Scientist: How does a binder hold a surface where nonpolar side chains on beta strands lie beside charged loops? That is the problem posed by this bacterial polymer-forming cytoskeletal protein.

The target sequence is: MKASPRTISIINKGCHLEGNFDFKGYLIVAGTLKGTLNADTVITEEGSTITATITSTFLTVAGAFRGEITTTDTLTLLKTSDVSACIRCGKLIIEEGCTVNGKICALPRRS

The starting nanobody is: EVQLVESGGGLVQAGGSLRLSCVASGIKYPSPRMAWYRQPPGNERDWVATIDGSSTDYADSVKGRFTVSRDNAKNTLYLQMNSLEPEDTATYYCWDDFYDIWGQGTLVTVSS

In silico complex, binder last:
Amino acid sequence: MKASPRTISIINKGCHLEGNFDFKGYLIVAGTLKGTLNADTVITEEGSTITATITSTFLTVAGAFRGEITTTDTLTLLKTSDVSACIRCGKLIIEEGCTVNGKICALPRRS
Amino acid sequence: EVQLVESGGGLVQAGGSLRLSCVASGIKYPSPRMAWYRQPPGNERDWVATIDGSSTDYADSVKGRFTVSRDNAKNTLYLQMNSLEPEDTATYYCWDDFYDIWGQGTLVTVSS
């Protein structure tokens, strides 16, 4: 078959990581991450804390985020999210109930 | 907990059209990447089309005839099938990449 499931990487609760990170496939963050993150698809769980410059194709936020976001396709902010960031994204979906502070700029769809 | 349920299959004459639906339930996080596969009688499951956020991709055999789309508010993936040929006869399956799950399939039969 042509499509295979993408790899899933998990930074679980209790993990505290700082550095420069590159991930392929899906990354689930339930713990604490600081630094620079380049990934394809990132999902942060409720209770997670990220202080980072993140570049991704997709990002779904359910936890706390501070820093800079560049998400070339879709950024989704779930109701439990608390985001303070400079945001650049192609498409932004905001659920009722989330907290967002900072600057938001749309990216050109062709980027 | 997460389930995919396909519908819309049936009997159709060559040249006709069908629209398949795949409803996802129990979703905790939106999945950006989903796909349609098909299994012709007596053969292996073949990839048909993928939607990945804003991007779509198709198998050569269906390009120009099939269109994949989704309605995120309804958690529903669609496959619009036009200009159907007998070779399109298969059980069509919906697949979600993030949850790595399949639906039970919906049978499409295209007669001459």

Colleague: Every structure and binding outcome here comes from prediction rather than measurement. Numbering runs sequentially along each chain, without an antibody scheme. Each variant is compared with the parent sequence, meaning the best design so far.

Scientist: How does the G53R variant, altered in CDR2, bind the target?

Colleague: It is predicted to bind far more weakly than the parent sequence. Gly53 only grazes target Phe58 and Asp73, and with arginine the nanobody has no reliable placement. A nearby aspartate might seem a good partner, but there may be no room for so long a side chain.

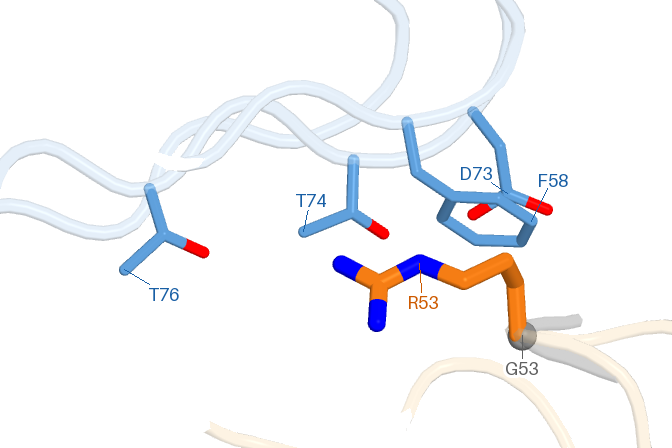
G53R laid onto the parent's pose, with the old residue gray, the new one orange, and target Phe58, Asp73, Thr74 and Thr76 blue. Each close-up shows one of several predicted models, with close polar atoms joined by dashes; only those that persist from model to model count as bonds in the text.

Scientist: Does D100I, in CDR3, gain or lose affinity?

Colleague: It loses predicted affinity. Asp100 rests against target Pro5. Isoleucine could in principle suit that nonpolar ring, but no dependable bound arrangement emerges, so the contacts leave the loss unexplained.

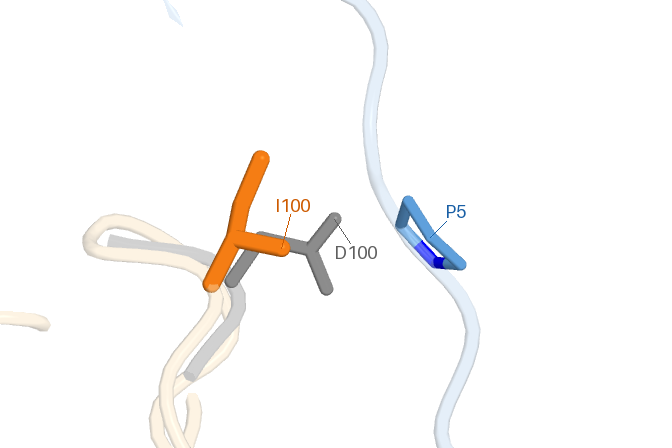
D100I beside target Pro5.

Scientist: What does F98E, also in CDR3, do to complex formation?

Colleague: Complex formation is predicted to be strongly disfavoured. Phe98 lies against target Tyr26, Ile28 and Ile43, a hydrophobic patch on the strands. The glutamate variant cannot be placed with confidence, probably because it trades nonpolar contact for a charge that is costly to bury.

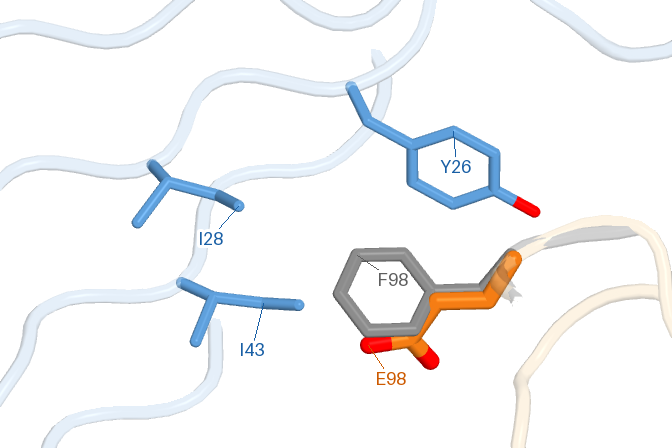
F98E laid onto the parent's pose, with target Tyr26, Ile28 and Ile43.

Scientist: How does a variant combining G53L and D100F bind?

Colleague: Far more weakly, by prediction. Large hydrophobic groups replace the glycine near target Phe58 and the aspartate against target Pro5, leaving the binding geometry uncertain. Neither substitution can be blamed separately.

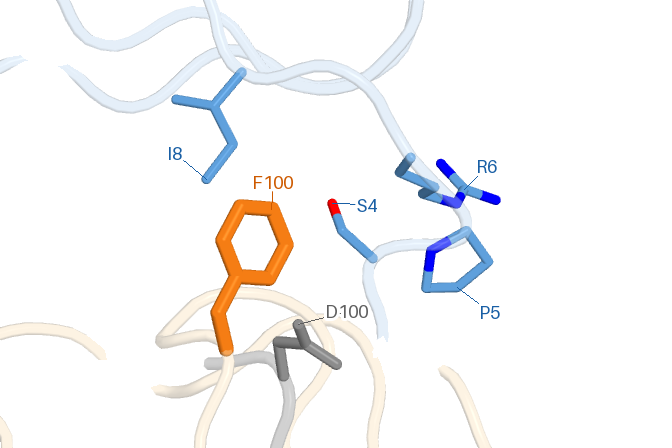
D100F with target Ser4, Pro5, Arg6 and Ile8.

Scientist: Does D100V gain or lose affinity?

Colleague: It is expected to lose affinity. Valine is smaller than isoleucine, yet it too yields no trustworthy replacement for the contact with target Pro5. Perhaps this position prefers aspartate's polarity, or tolerates branching near the backbone poorly.

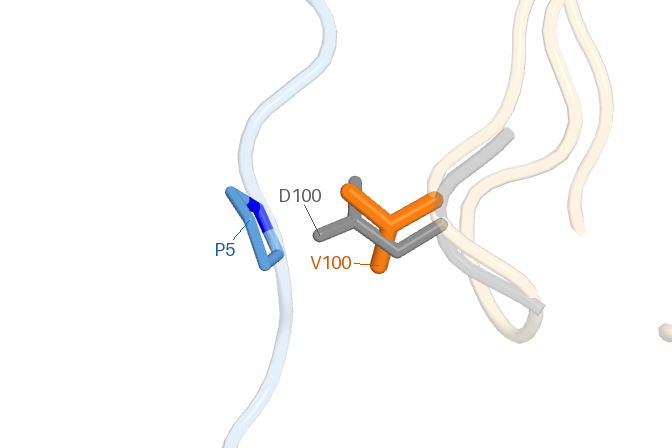
D100V next to target Pro5.

Scientist: How does F98I affect complex formation?

Colleague: It is predicted to be disfavoured, though less severely than with glutamate. Isoleucine remains hydrophobic, but its position is unresolved. I infer that the broad phenylalanine ring covers target Tyr26, Ile28 and Ile43 better than a short branched chain can.

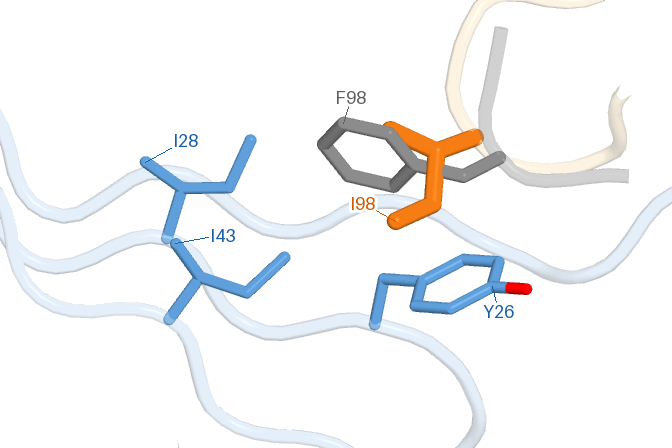
F98I with target Tyr26, Ile28 and Ile43.

Scientist: How does D97T, in CDR3, bind?

Colleague: It is modelled to bind far more weakly. Asp97 forms a salt bridge with target Arg6 and hydrogen bonds to that residue's backbone and to target Tyr26. Threonine gives no settled complex; its neutral hydroxyl presumably cannot sustain the carboxylate's network.

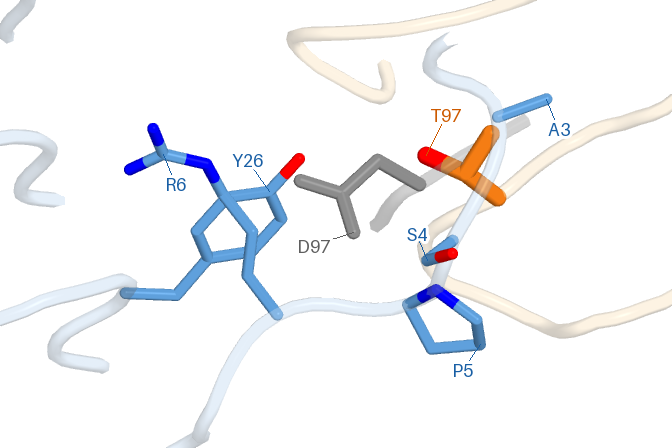
D97T with target Pro5, Arg6 and Tyr26.

Scientist: What happens to affinity with G53N?

Colleague: Predicted affinity falls sharply. Glycine's light touch on target Phe58 and Asp73 again gives way to an uncertain placement. Since even a modest polar side chain fares badly, the loop may need glycine's small size or its unusual backbone angles.

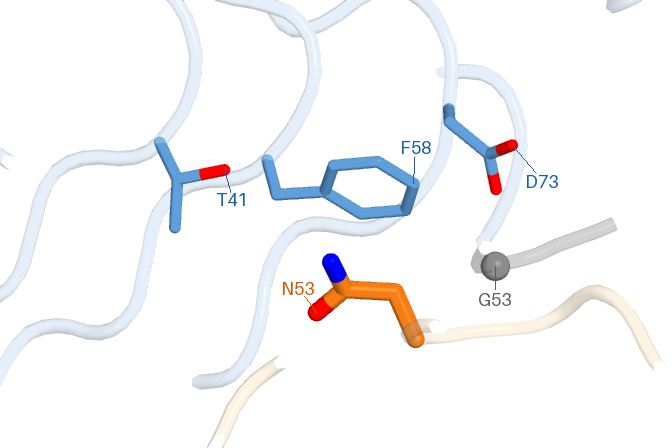
G53N near target Thr41, Phe58 and Asp73.

Scientist: What does R33Y, in CDR1, do to complex formation?

Colleague: Complex formation is predicted to be favoured, and this variant becomes the parent sequence. Arg33 sits against target Arg6, bringing positive charges together. Tyrosine keeps that contact without the charge, touches target Ala3 and hydrogen bonds to the backbone of target Ser4. Relief of repulsion is a likely contributor. Elsewhere, binder Pro30 gains target Thr76, while binder Pro32 loses target Tyr26 and Thr41.

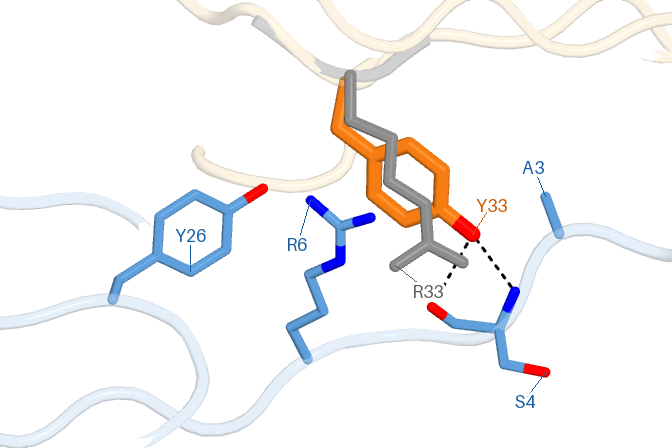
R33Y with target Ala3, Ser4, Arg6 and Tyr26.

Scientist: How does the variant with Y29I in CDR1 and F98V bind?

Colleague: It is predicted to bind far more weakly. Tyr29 contacts target Ile43 and Leu78, adjoining the patch under binder Phe98. With both rings replaced by smaller branched groups, no convincing complex appears. Reduced hydrophobic coverage is plausible, though the share due to Y29I is unknown.

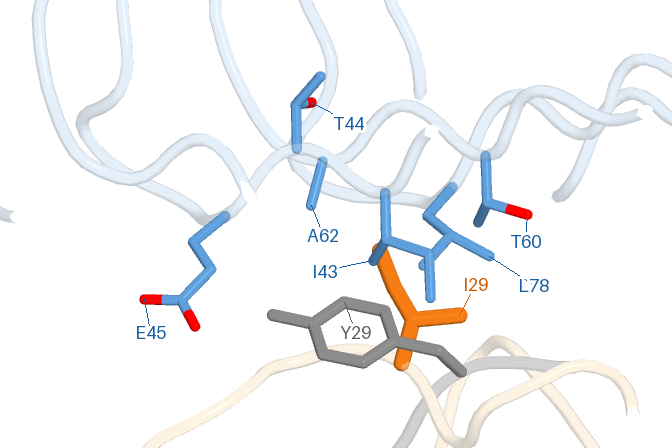
Y29I with target Ile43, Glu45, Thr60 and Leu78.

Scientist: Does D52E, in CDR2, gain or lose affinity?

Colleague: It gains predicted affinity and is carried forward with Tyr33. Glutamate keeps aspartate's salt bridge to target Arg6 but gives up close contact with target Phe58. Binder Lys28 gains a salt bridge to target Glu45, while binder Pro30 leaves target Thr60 and Thr76. The extra methylene may let the nanobody settle differently while preserving the charge pair.

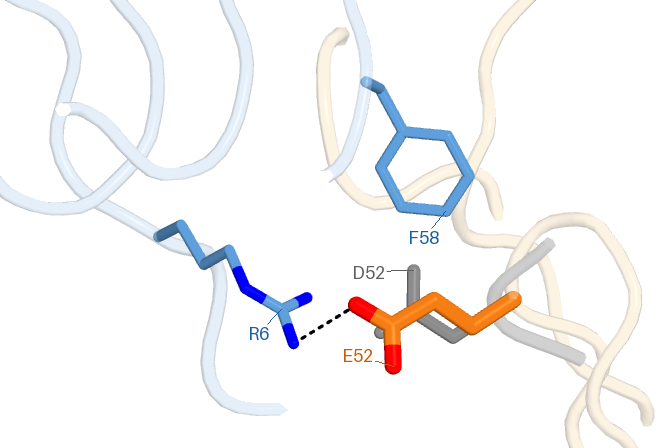
D52E with target Arg6 and Phe58.

Scientist: And complex formation with E52F?

Colleague: It is predicted to be strongly disfavoured. Phenylalanine touches target Met1, but the salt bridge to target Arg6 disappears, as does the one between binder Lys28 and target Glu45. New backbone hydrogen bonds elsewhere apparently do not compensate.

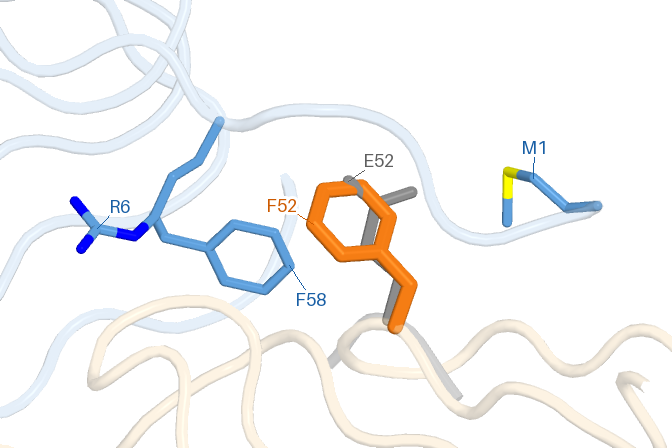
E52F with target Met1, Arg6 and Phe58.

Scientist: How does the variant with P32F and Y33H, both in CDR1, bind?

Colleague: It is predicted to bind more tightly, so both substitutions enter the parent sequence. Pro32 contacts target Thr41 and Phe58, whereas Phe32 meets target Phe58 and Thr74. His33 gives up tyrosine's contact with target Arg6 and only brushes target Tyr26.

The nanobody also shifts. Its Pro30 regains target Thr60 and Thr76, its Asp97 backbone hydrogen bonds to target Arg6, and its Lys28 loses the salt bridge. A larger ring may cover the strands better, but this variant cannot divide the credit.

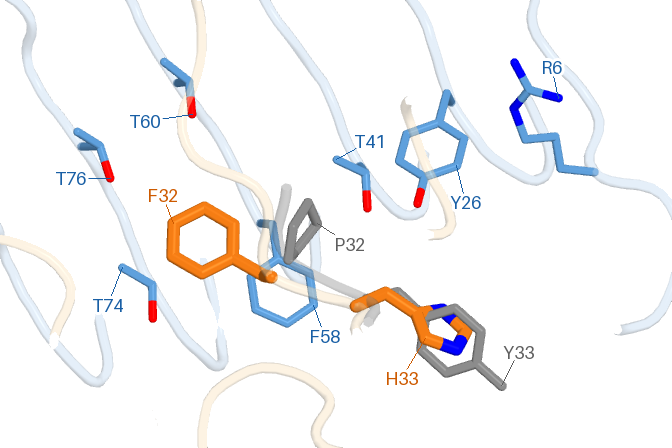
P32F and Y33H with target Arg6, Tyr26, Thr41, Phe58 and Thr74.

Scientist: Does D97L gain or lose affinity?

Colleague: It suffers a large computed loss. Aspartate hydrogen bonds to target Tyr26 and, through its backbone, to target Arg6; leucine instead touches target Ala3. Binder Phe98 also loses target Ile28 and its own backbone bond to Arg6. The disruption seems to spread along CDR3, outweighing a restored salt bridge from binder Glu52 to Arg6.

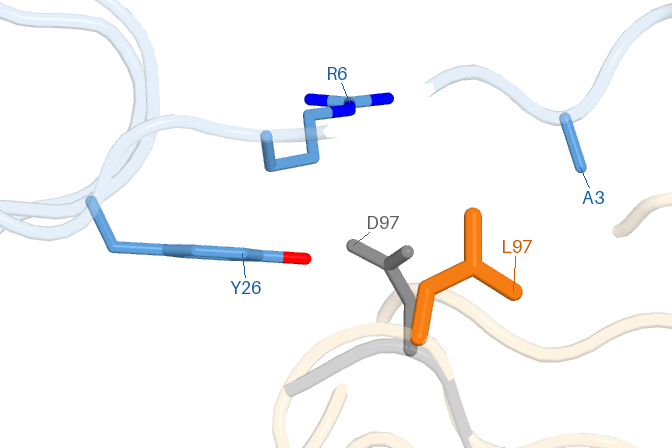
D97L with target Ala3, Arg6 and Tyr26.

Scientist: What do E52K and the CDR3 substitution Y99F together do to complex formation?

Colleague: The prediction strongly disfavours it. In the parent sequence, Glu52 now only skims target Phe58 and Asp73, and Tyr99 hardly meets target Arg6. The variant has no well-defined placement. Lysine might repel Arg6, but the missing tyrosine hydroxyl could also matter.

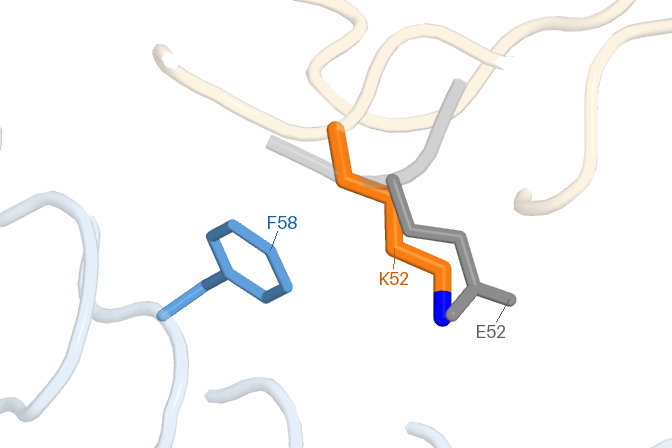
E52K near target Phe58.

Scientist: How does the D97Y variant bind?

Colleague: It is expected to bind more weakly. Tyrosine keeps the backbone bond to target Arg6 and adds hydrogen bonds to the backbones of target Pro5 and Thr7. It still touches target Tyr26 but loses that hydrogen bond, and binder Pro30 leaves target Thr60. Extra contacts apparently cannot replace aspartate's charge and fit.

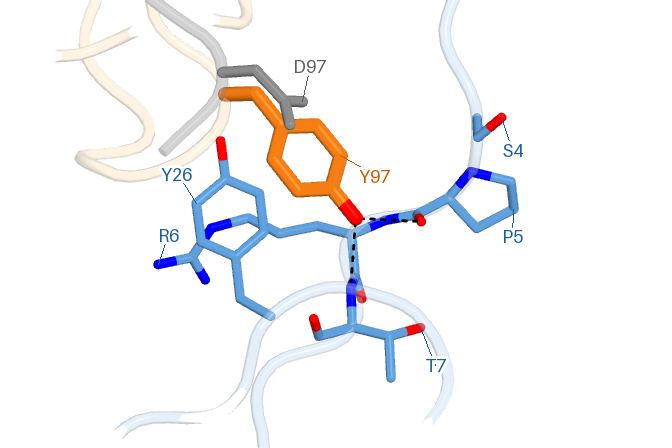
D97Y with target Pro5, Arg6, Thr7 and Tyr26.

Scientist: Does F32P with S55R, in CDR2, gain or lose affinity?

Colleague: It loses predicted affinity. Proline keeps target Phe58 but not Thr74, and binder Pro30 loses target Thr60 and Thr76. Ser55 has no consistent contact, and arginine there merely grazes target Thr57, Phe58 and Asp73. This fits a useful role for Phe32, although S55R clouds the comparison.

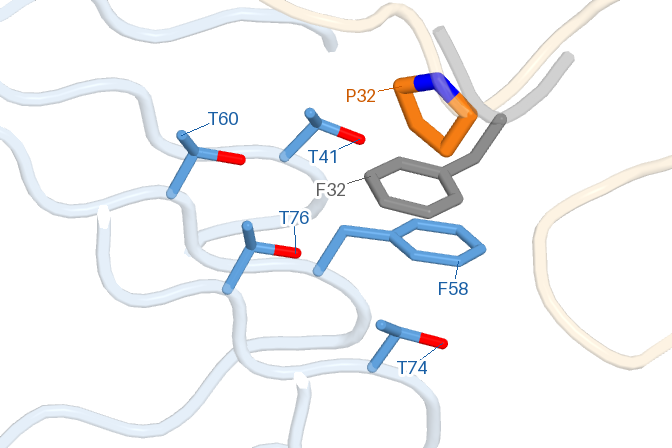
F32P with target Phe58, Thr60, Thr74 and Thr76.

Scientist: How do P30I, in CDR1, and E52A affect complex formation?

Colleague: It is predicted to be strongly disfavoured. Pro30 lies against target Thr60 and Thr76, while Glu52 makes only glancing contact, and the variant's pose is too uncertain to interpret. Losing proline's rigidity, the negative charge or both could be responsible.

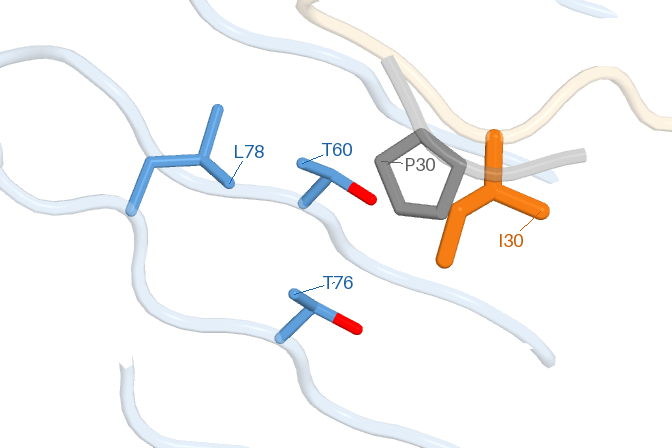
P30I with target Thr60, Thr76 and Leu78.

Scientist: Which design is best overall?

Colleague: The one carrying P32F, R33H and D52E relative to the start. It is predicted to bind far better than the starting nanobody, with moderate confidence in the interface.

Its sequence is: EVQLVESGGGLVQAGGSLRLSCVASGIKYPSFHMAWYRQPPGNERDWVATIEGSSTDYADSVKGRFTVSRDNAKNTLYLQMNSLEPEDTATYYCWDDFYDIWGQGTLVTVSS

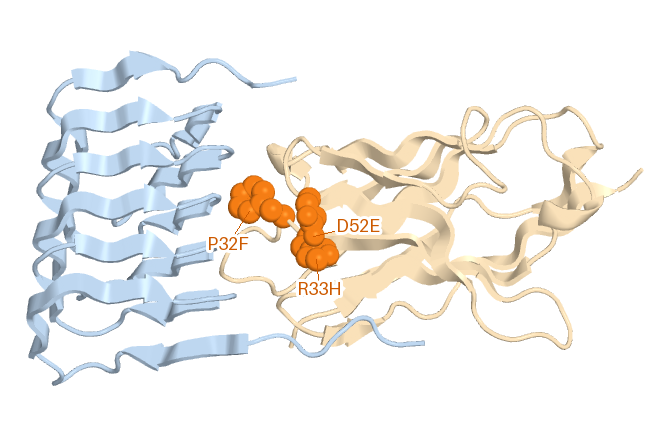
The whole final complex, with the target pale blue, the binder pale orange and the side chains changed by P32F, R33H and D52E as orange spheres.

Scientist: What does this target want from a binder?

Colleague: The predictions favour rings over the strands: binder Phe98 on target Tyr26, Ile28 and Ile43, binder Tyr29 on target Ile43 and Leu78, binder Pro30 on target Thr60 and Thr76, and binder Phe32 on target Phe58 and Thr74. Of these, only Phe98 is supported by single substitutions.

They also favour acidic binder residues around target Arg6. Asp97 links it to target Tyr26, Asp100 forms a salt bridge with it in the best design, and position 52 does best with glutamate, although its final contacts are slight. Binder Ser54, never varied, hydrogen bonds to target Asp73.

On the binder, the predictions argue against arginine at 33, where tyrosine or histidine appears in better designs, and against enlarging Gly53, putting a charge or a smaller branched chain at 98, or trading the acidic side chains for hydrophobic ones.